Fitting a nanobody to an S4 domain

How can a binder grip a small hydrophobic patch bordered by positive charges and exposed backbone? This is the problem posed by a site on an RNA-binding S4 domain-containing protein from Candidatus Woesearchaeota. A helix presents isoleucine and leucine among lysines and a serine, while the neighboring loops offer small residues and peptide groups available for hydrogen bonding.

The target sequence, which may be one domain of the protein: MTQDTSTEYIELNAFLRINGAAGTGGKVKILIKSGCVKVNGETETRNKKKLHAGDIVEYLGKEHAVKEEFIR

The starting binder, a 126-residue nanobody (VHH): EVQLQASGGGLVQAGGSLRLSCAASGRTSSIIVVAWFRQAPGKEREFVTAIQWSNGKPSYTDSVKGRFTISRDNAKNTVYLEMNSLKPEDTAVYYCATLNIGPGDRGGRIVLDYYWGQGTQVTVSS

Modelled complex:
């Protein structure tokens, strides 16, 4: 597959809601904006950060890979 | 349960300073973040700043960077928001909120609770 994958993504806020750590959108926003979340080893505070397959999200001592089934 | 008391609001001229306090009581050992939000008339409530409870690391929205400082009193369950170089655009009701690790964690899953205090009015006149 040589297709452009840059258009296939899940937003960080949606990803965290699906993975169940934070629950509601309000809790997710506080978690992200407070600097508790890293993406690929770097602190991320953008609620709508685009995540692609293979990205690694870390929060509250746990690591989560973004899988293709979470996208679209 | 956590109870939050926000205080320190008032009327100040543009360019002036205010210090807000957020005092937490109850089950404060489970707090992971304290955050400040504000709501101006006719606008949605917006994030202003937060501090991670364990390490004191702050985060700020762009419009307040360099003017506002959030800090935690190590001896108290109190967070301060020092607001300098205030602008009329900073006029709002300011709310503090906590994010906590809640009871009933099952199977190693982290359960988060959200607590919200009453607001304190900040009015900046030109």
């Amino acid at each position: 597959m040589t297709q452009d994958t840059s258009t296939e993504y899940i937003e960080l806020n949606a990803f965290l809601r699906i993975n169940g750590a934070a629950g509601t959108g309000g809790k997710v926003k506080i978690l992200i904006k407070s600097g508790c979340v890293k993406v690929n080893g770097e602190t991320e505070t953008r609620n709508k950060k685009k995540l692609h397959a293979g990205d690694i999200v870390e929060y509250l001592g746990k690591e989560h890979a973004v899988k293709e089934e979470f996208i679209r | 349960e956590v109870q939050l008391q926000a205080s320190g609001g008032g009327l100040v001229q543009a360019g002036g300073s205010l210090r807000l306090s957020c005092a937490a009581s109850g089950r404060t050992s489970s707090i992971i973040v304290v955050a400040w939000f504000r709501q101006a008339p006719g606008k949605e409530r917006e994030f202003v700043t937060a501090i991670q409870w364990s390490n004191g690391k702050p985060s700020y929205t762009d419009s307040v960077k360099g003017r506002f400082t959030i800090s935690r009193d190590n001896a108290k369950n109190t967070v301060y928001l020092e607001m300098n170089s205030l602008k009329p655009e900073d006029t709002a009701v300011y709310y503090c909120a906590t994010l906590n690790i809640g009871p009933g964690d099952r199977g190693g899953r982290i359960v988060l609770d959200y607590y919200w205090g009453q607001g304190t009015q900040v009015t900046v006149s030109s």

All structures and binding outcomes here are computed, not measured. Numbering runs sequentially along each chain rather than following an antibody scheme.

At the outset, the binder's Val33, Phe37, Phe47, Ala50, Leu99 and Tyr114 lie against the target helix between Lys27 and Ser34. Binder Gln52 and Ser59 hydrogen-bond to backbone at the end of that helix, and binder Ile32 and Ile110 meet target Leu60 in a loop. Each mutant is made from the incumbent, the best design so far, and compared with it. All substitutions are in the binder.

Mutant 1. Should we expect Arg109 to Tyr and Tyr114 to Leu, both in CDR3, to boost binding? Result: Yes, a boost is predicted, and this mutant becomes the incumbent. Leu114 rests against target Lys27 and Ile30 as the tyrosine did, and binder Leu112 gains contact with target Leu31. Arg109 only grazed target Gly20, and Tyr109 has no consistent partner. Leucine may fit the hydrocarbon surface of the helix better than a broad ring, and losing an arginine may help near a lysine-rich site, but the two effects cannot be separated.

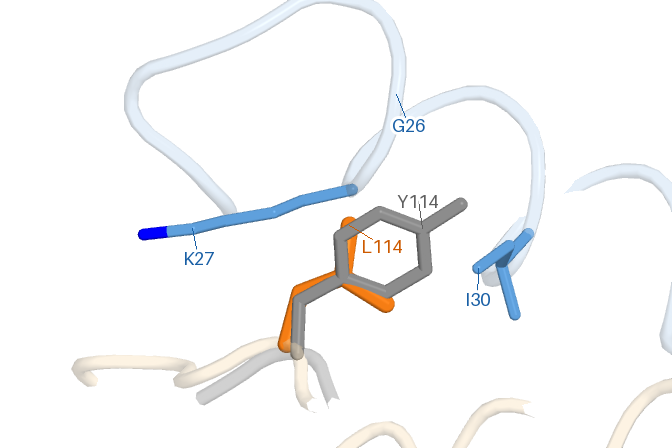
Tyr114 to Leu beside target Gly26, Lys27 and Ile30, with the old side chain in gray, the new one in orange and target residues in blue. In every panel, a dashed line is a polar contact in that particular model; some don't hold up in repeat predictions, and the text doesn't count them.

Mutant 2. Does Leu112 to Tyr, in CDR3, disrupt association with the target? Result: Yes, predicted association is weaker, and the incumbent stays. Leu112 lies against target Ala21, Ala22 and Leu31. Tyrosine trades Ala22 for target Leu60 and preserves the backbone hydrogen bond to target Lys27, while binder Tyr109 picks up target Asn19. These contacts do not explain the decline, though a rigid ring may sit awkwardly between loop and helix.

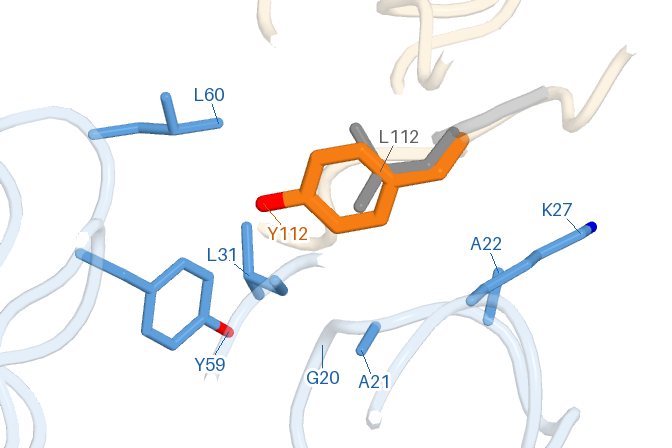
Leu112 to Tyr among target residues including Ala21, Ala22, Lys27, Leu31 and Leu60.

Mutant 3. Do Val33 to Thr in CDR1 and Ser59 to Gly in CDR2 weaken binding? Result: Yes, predicted binding falls sharply, and neither is kept. Val33 touches both Ile30 and Ser34 of the target. Threonine, similar in shape but polar, adds a hydrogen bond to Ser34 and loses Ile30. Gly59 gives up serine's contact with target Ser34 and its hydrogen bond to the backbone of target Lys33. Either substitution could be responsible, and the new hydrogen bond apparently fails to compensate.

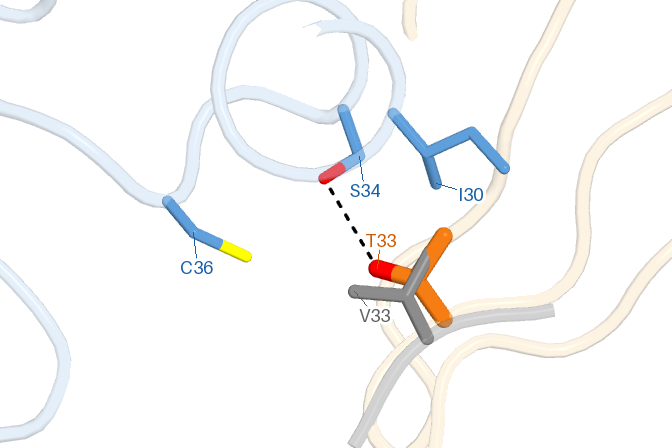
Val33 to Thr beside target Ile30, Ser34 and Cys36.

Mutant 4. Is the mutant with Ile110 to Pro and Asp113 to Tyr, both in CDR3, an improvement over the incumbent? Result: No, it is predicted to be on par, so the incumbent stands. Proline takes over isoleucine's contact with target Leu60, and position 113 merely brushes target Lys27 with either side chain. Binder Tyr109 gains target His64, while binder Ile32 leaves Leu60. Both substituted positions seem tolerant in this design.

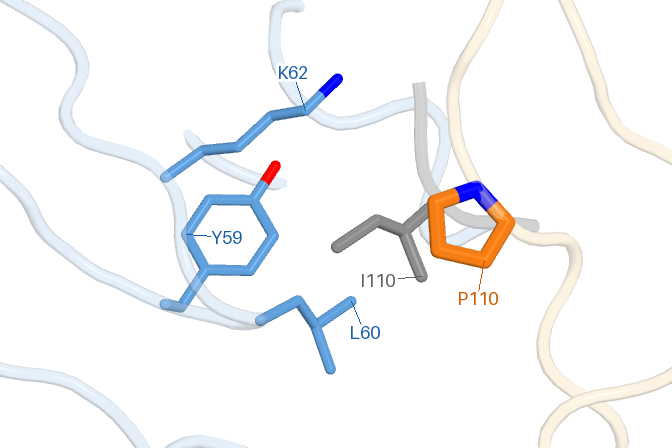
Ile110 to Pro near target Tyr59, Leu60 and Lys62.

Mutant 5. Should we expect Leu112 to Val and Leu114 to Arg to boost binding? Result: No, expect a steep decline, and the pair is dropped. Val112 loses leucine's contacts with target Ala21, Ala22 and Leu31, along with the backbone hydrogen bond to target Lys27. Arg114 no longer holds target Lys27 or Ile30, and binder Val33 also loses Ile30. Valine's branching next to the backbone may distort CDR3, and the lysine may repel arginine, but neither cause is isolated.

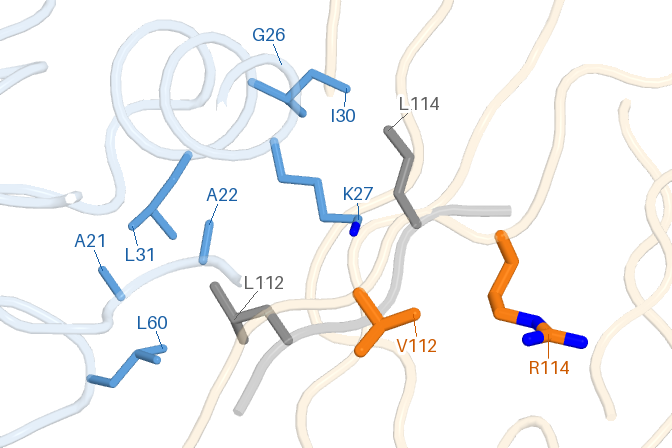
Leu112 to Val and Leu114 to Arg, with target residues including Ala21, Ala22, Lys27, Ile30 and Leu31.

Mutant 6. Does Ile110 to Thr disrupt association? Result: No, modelled association is essentially unaffected, and the incumbent is retained. The smaller, more polar threonine still leans on target Leu60. Elsewhere, binder Tyr109 gains target Asn19 and His64, and binder Leu114 loses target Ile30. Together with the earlier proline, this suggests that position 110 does not need a large hydrophobic side chain.

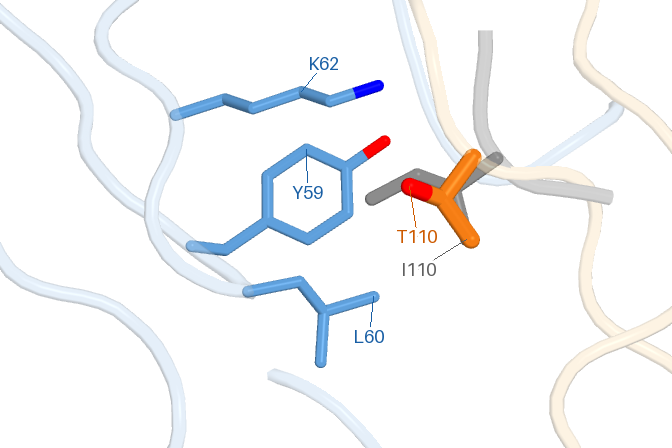
Ile110 to Thr near target Tyr59, Leu60 and Lys62.

Mutant 7. Do Val33 to Ala and Leu114 to Asp weaken binding? Result: Yes, a large loss is predicted, and both are discarded. Ala33 only skims target Ser34 and Cys36, and Asp114 keeps target Lys27, so neither position now covers target Ile30. Binder Ile32 and Ile110 lose target Leu60, and binder Ser59 loses its packing against Ser34, although binder Val111 gains contacts with target Ala21, Ala22 and Lys27. A negative charge beside the lysine seems not to repay the loss of hydrophobic cover, though each substitution's share is unknown.

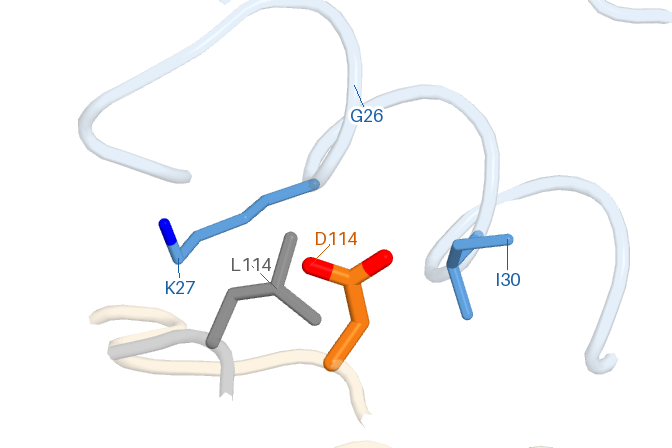
Leu114 to Asp beside target Gly26, Lys27 and Ile30.

Mutant 8. Is the Leu112 to Lys mutant an improvement over the incumbent? Result: Yes, an improvement is predicted, and Lys112 is carried forward with Tyr109 and Leu114. Lysine keeps the backbone hydrogen bond to target Lys27 but gives up leucine's packing against target Ala21, Ala22 and Leu31. Its neighbor Val111 now forms a backbone-to-backbone hydrogen bond with Ala21 and settles against Ala22 and Lys27. Binder Ile32 and Ile110 loosen from target Leu60, and binder Val33 from target Ile30. Lysine's preference for water may let CDR3 reseat around Val111. The same Val111 contacts appear in mutant 7, however, so they do not guarantee a gain.

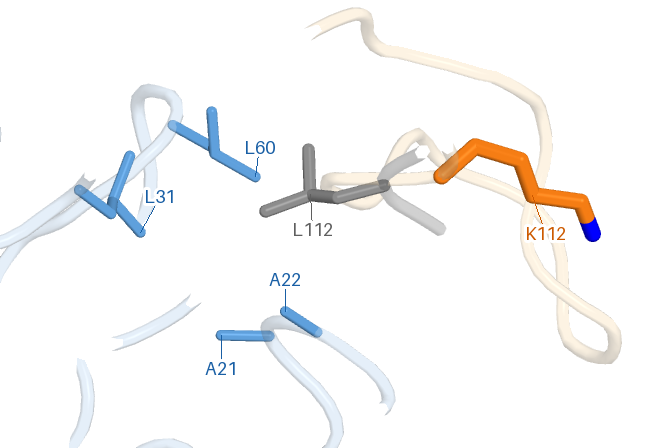
Leu112 to Lys with target Ala21, Ala22, Leu31 and Leu60.

Mutant 9. Should we expect Gln52 to Tyr in CDR2 and Asp113 to Ile in CDR3 to boost binding? Result: No, expect a large decline, which leaves the incumbent in place. Gln52 hydrogen-bonds to the backbone of target Ser34 and Gly35 and touches target Cys36, whereas Asp113 hardly reaches target Lys27. The mutant cannot be placed reliably on the target, so its contacts are unknown. Replacing a slender, well-bonded amide with a ring is a plausible cause.

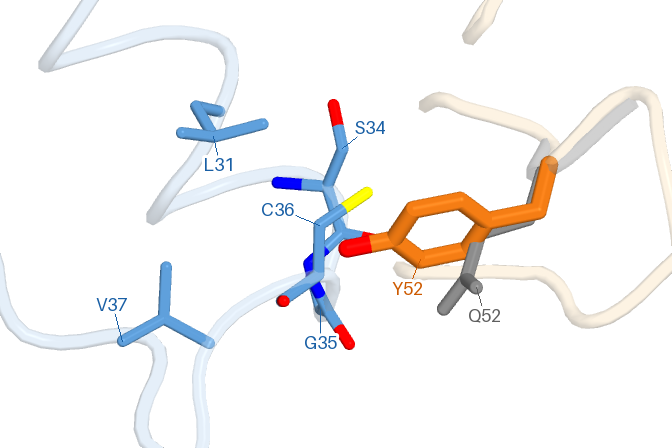
Gln52 to Tyr, laid onto the earlier design's pose, near target Ser34, Gly35 and Cys36.

Mutant 10. Do Gln52 to Trp and Asp113 to Glu disrupt association? Result: Yes, severe disruption is predicted, and neither is adopted. Again no dependable bound arrangement emerges. Glutamate preserves the charge at a marginal contact, while tryptophan removes the amide that bonds to the target backbone. Suspicion therefore falls on position 52, although it has not been changed alone.

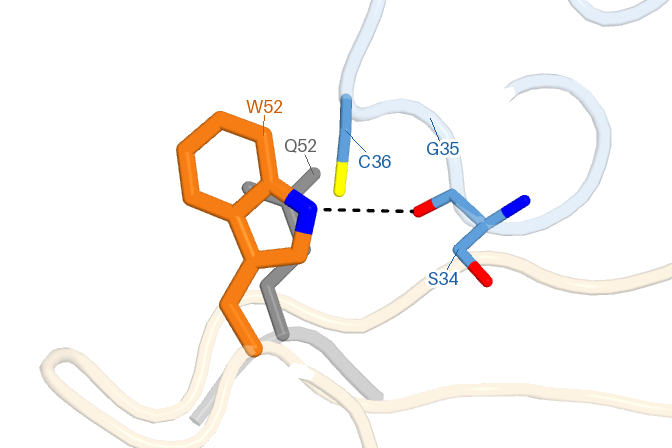
Gln52 to Trp with target Ser34, Gly35 and Cys36.

Mutant 11. Do Leu99 to Pro and Val111 to Ala, both in CDR3, weaken binding? Result: Yes, computed binding is far weaker, and the incumbent remains. Leu99 spans target Lys27, Ile30 and Leu31, and Val111 fits against target Ala22, Lys27 and Leu31. The mutant's placement is too uncertain to show what survives. Both substitutions remove hydrocarbon from the hydrophobic patch, and proline may also bend the base of the loop.

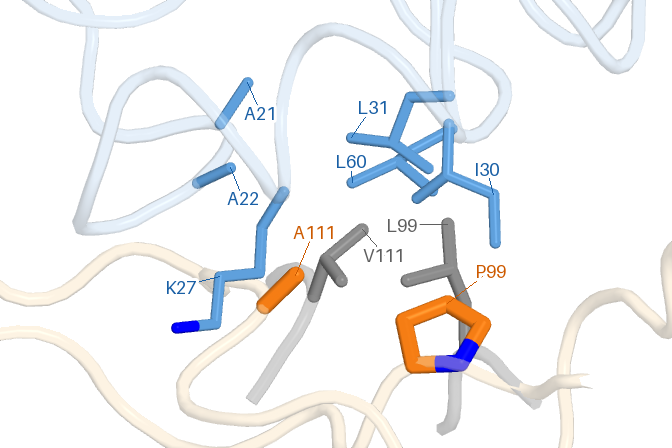
Leu99 to Pro and Val111 to Ala, with target residues including Ala22, Lys27, Ile30 and Leu31.

Mutant 12. Is the mutant with Val111 to Leu and Asp113 to Tyr an improvement over the incumbent? Result: No, it is predicted to be a long step backward and is set aside. It yields no trustworthy contacts to compare. Leucine may be too long for the space where Val111 bonds to the backbone of target Ala21. Tyr113 is tolerated in mutant 4, which points toward position 111, but that mutant lacks Lys112 and the altered CDR3 contacts.

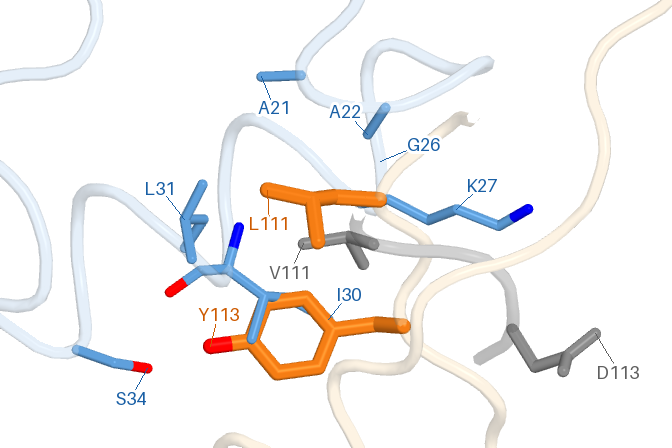
Val111 to Leu and Asp113 to Tyr, laid onto the earlier design's pose, near target Ala21, Ala22, Lys27, Ile30 and Leu31.

Mutant 13. Should we expect Tyr109 to Lys and Asp113 to Thr to boost binding? Result: No, expect a sharp drop, so the incumbent is unchanged. Tyr109 only grazes target Leu60, as Asp113 does target Lys27, and the mutant has no convincing bound position. Contacts therefore do not explain the loss. Added positive charge may be unwelcome here, or Asp113 may support the loop's present shape, a possibility that also clouds mutants 9, 10 and 12.

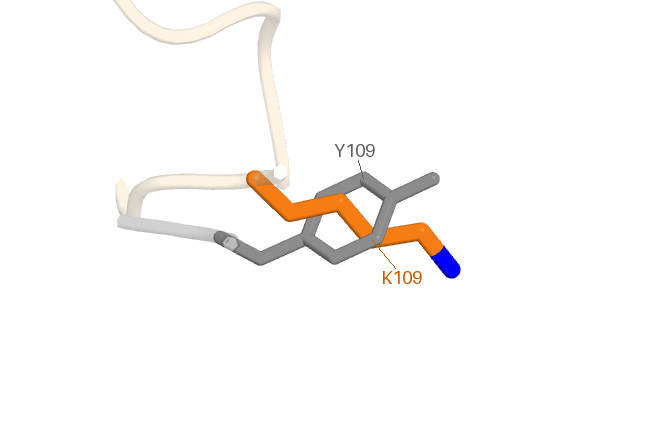
Tyr109 to Lys, laid onto the earlier design's pose, with no target residue close enough to be drawn.

Mutant 14. Does Leu114 to Val disrupt association? Result: Yes, predicted association weakens, and leucine stays. Both side chains touch target Lys27 and Ile30, so no lost partner accounts for the difference. Valine is shorter by one carbon and may cover the same surface less snugly.

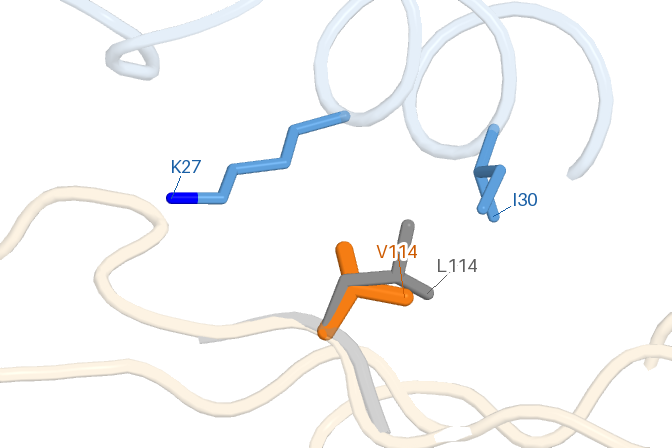
Leu114 to Val beside target Lys27 and Ile30.

Mutant 15. Does Val33 to His weaken binding? Result: Yes, the predicted loss is large, and valine is retained. Val33 sits against target Ser34, whereas the histidine mutant gives no reliable complex. A larger, polar ring probably cannot fit so close to the helix. Because this substitution comes alone, it shows that position 33 itself is sensitive.

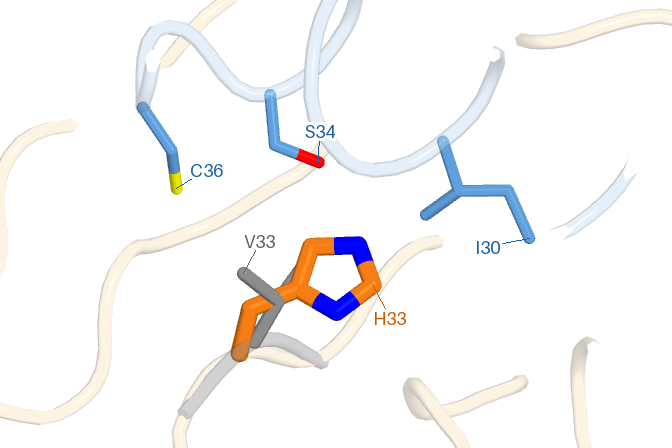
Val33 to His, laid onto the earlier design's pose, beside target Ile30, Ser34 and Cys36.

Mutant 16. Is the mutant with Ile32 to Val in CDR1 and Ile110 to Val in CDR3 an improvement over the incumbent? Result: No, predicted binding is about the same, and the incumbent holds. Position 32 keeps a faint contact with target Leu60 and loses one with target Leu31. Position 110 still skims target Gly20, Ala21 and Leu60, and binder Ile101 now meets Leu60. Trimming these peripheral side chains seems to cost little.

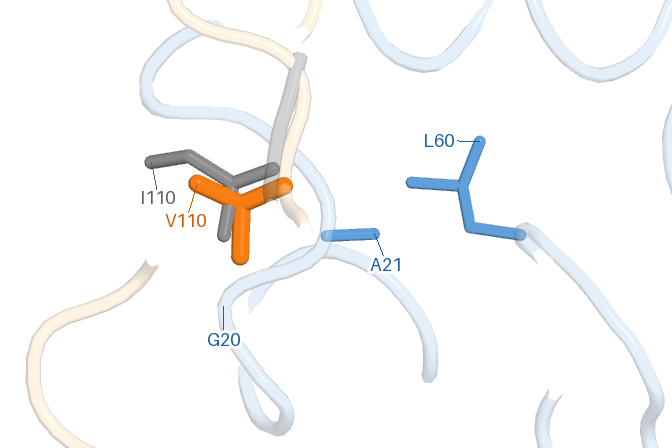
Ile110 to Val near target Gly20, Ala21 and Leu60.

The best design overall is mutant 8, which carries Arg109 to Tyr, Leu112 to Lys and Tyr114 to Leu. It is predicted to bind far better than the starting nanobody, with moderate confidence in the modelled interface.

Its sequence: EVQLQASGGGLVQAGGSLRLSCAASGRTSSIIVVAWFRQAPGKEREFVTAIQWSNGKPSYTDSVKGRFTISRDNAKNTVYLEMNSLKPEDTAVYYCATLNIGPGDRGGYIVKDLYWGQGTQVTVSS

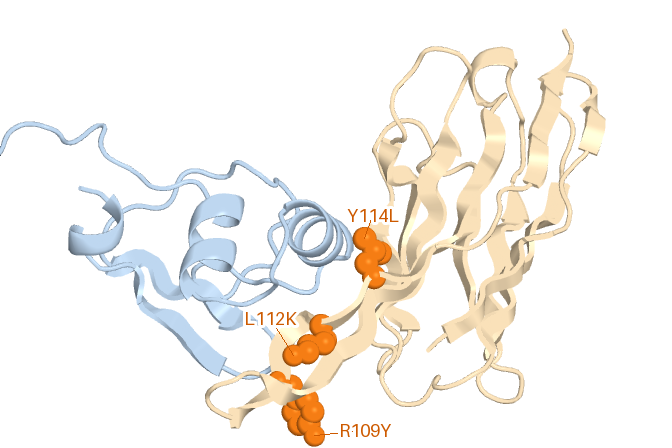
The whole final complex, with the target in pale blue, the binder in pale orange and the side chains that differ from the start as orange spheres.

What does this target want from a binder? The predictions favor aliphatic side chains of well-matched size over target Lys27, Ile30 and Leu31, supplied by binder Leu99, Val111 and Leu114. Binder Val33 and Ala50 provide compact surfaces against target Ser34, while framework Phe37 and Phe47 meet target Ile30 and Lys33, respectively. Hydrogen bonds to the target backbone surround this core: binder Gln52 to Ser34 and Gly35, Ser59 to Lys33, Val111 to Ala21, and Lys112 to Lys27 through the binder's own backbone. Binder Lys57 also bonds to target Thr43. The roles of binder positions 37, 47, 50 and 57 rest on the modelled structure alone.

Single substitutions in the binder give the clearest preferences: lysine over leucine or tyrosine at 112, leucine over valine at 114, and valine over histidine at 33. Positions 32 and 110, near target Leu60, tolerate the changes tried. With less certainty, because the evidence comes from pairs, the predictions favor keeping Ser59, Val111, Tyr109 and Asp113, and avoiding aromatic rings at 52, proline at 99, a smaller or polar residue at 33, and either charge at 114.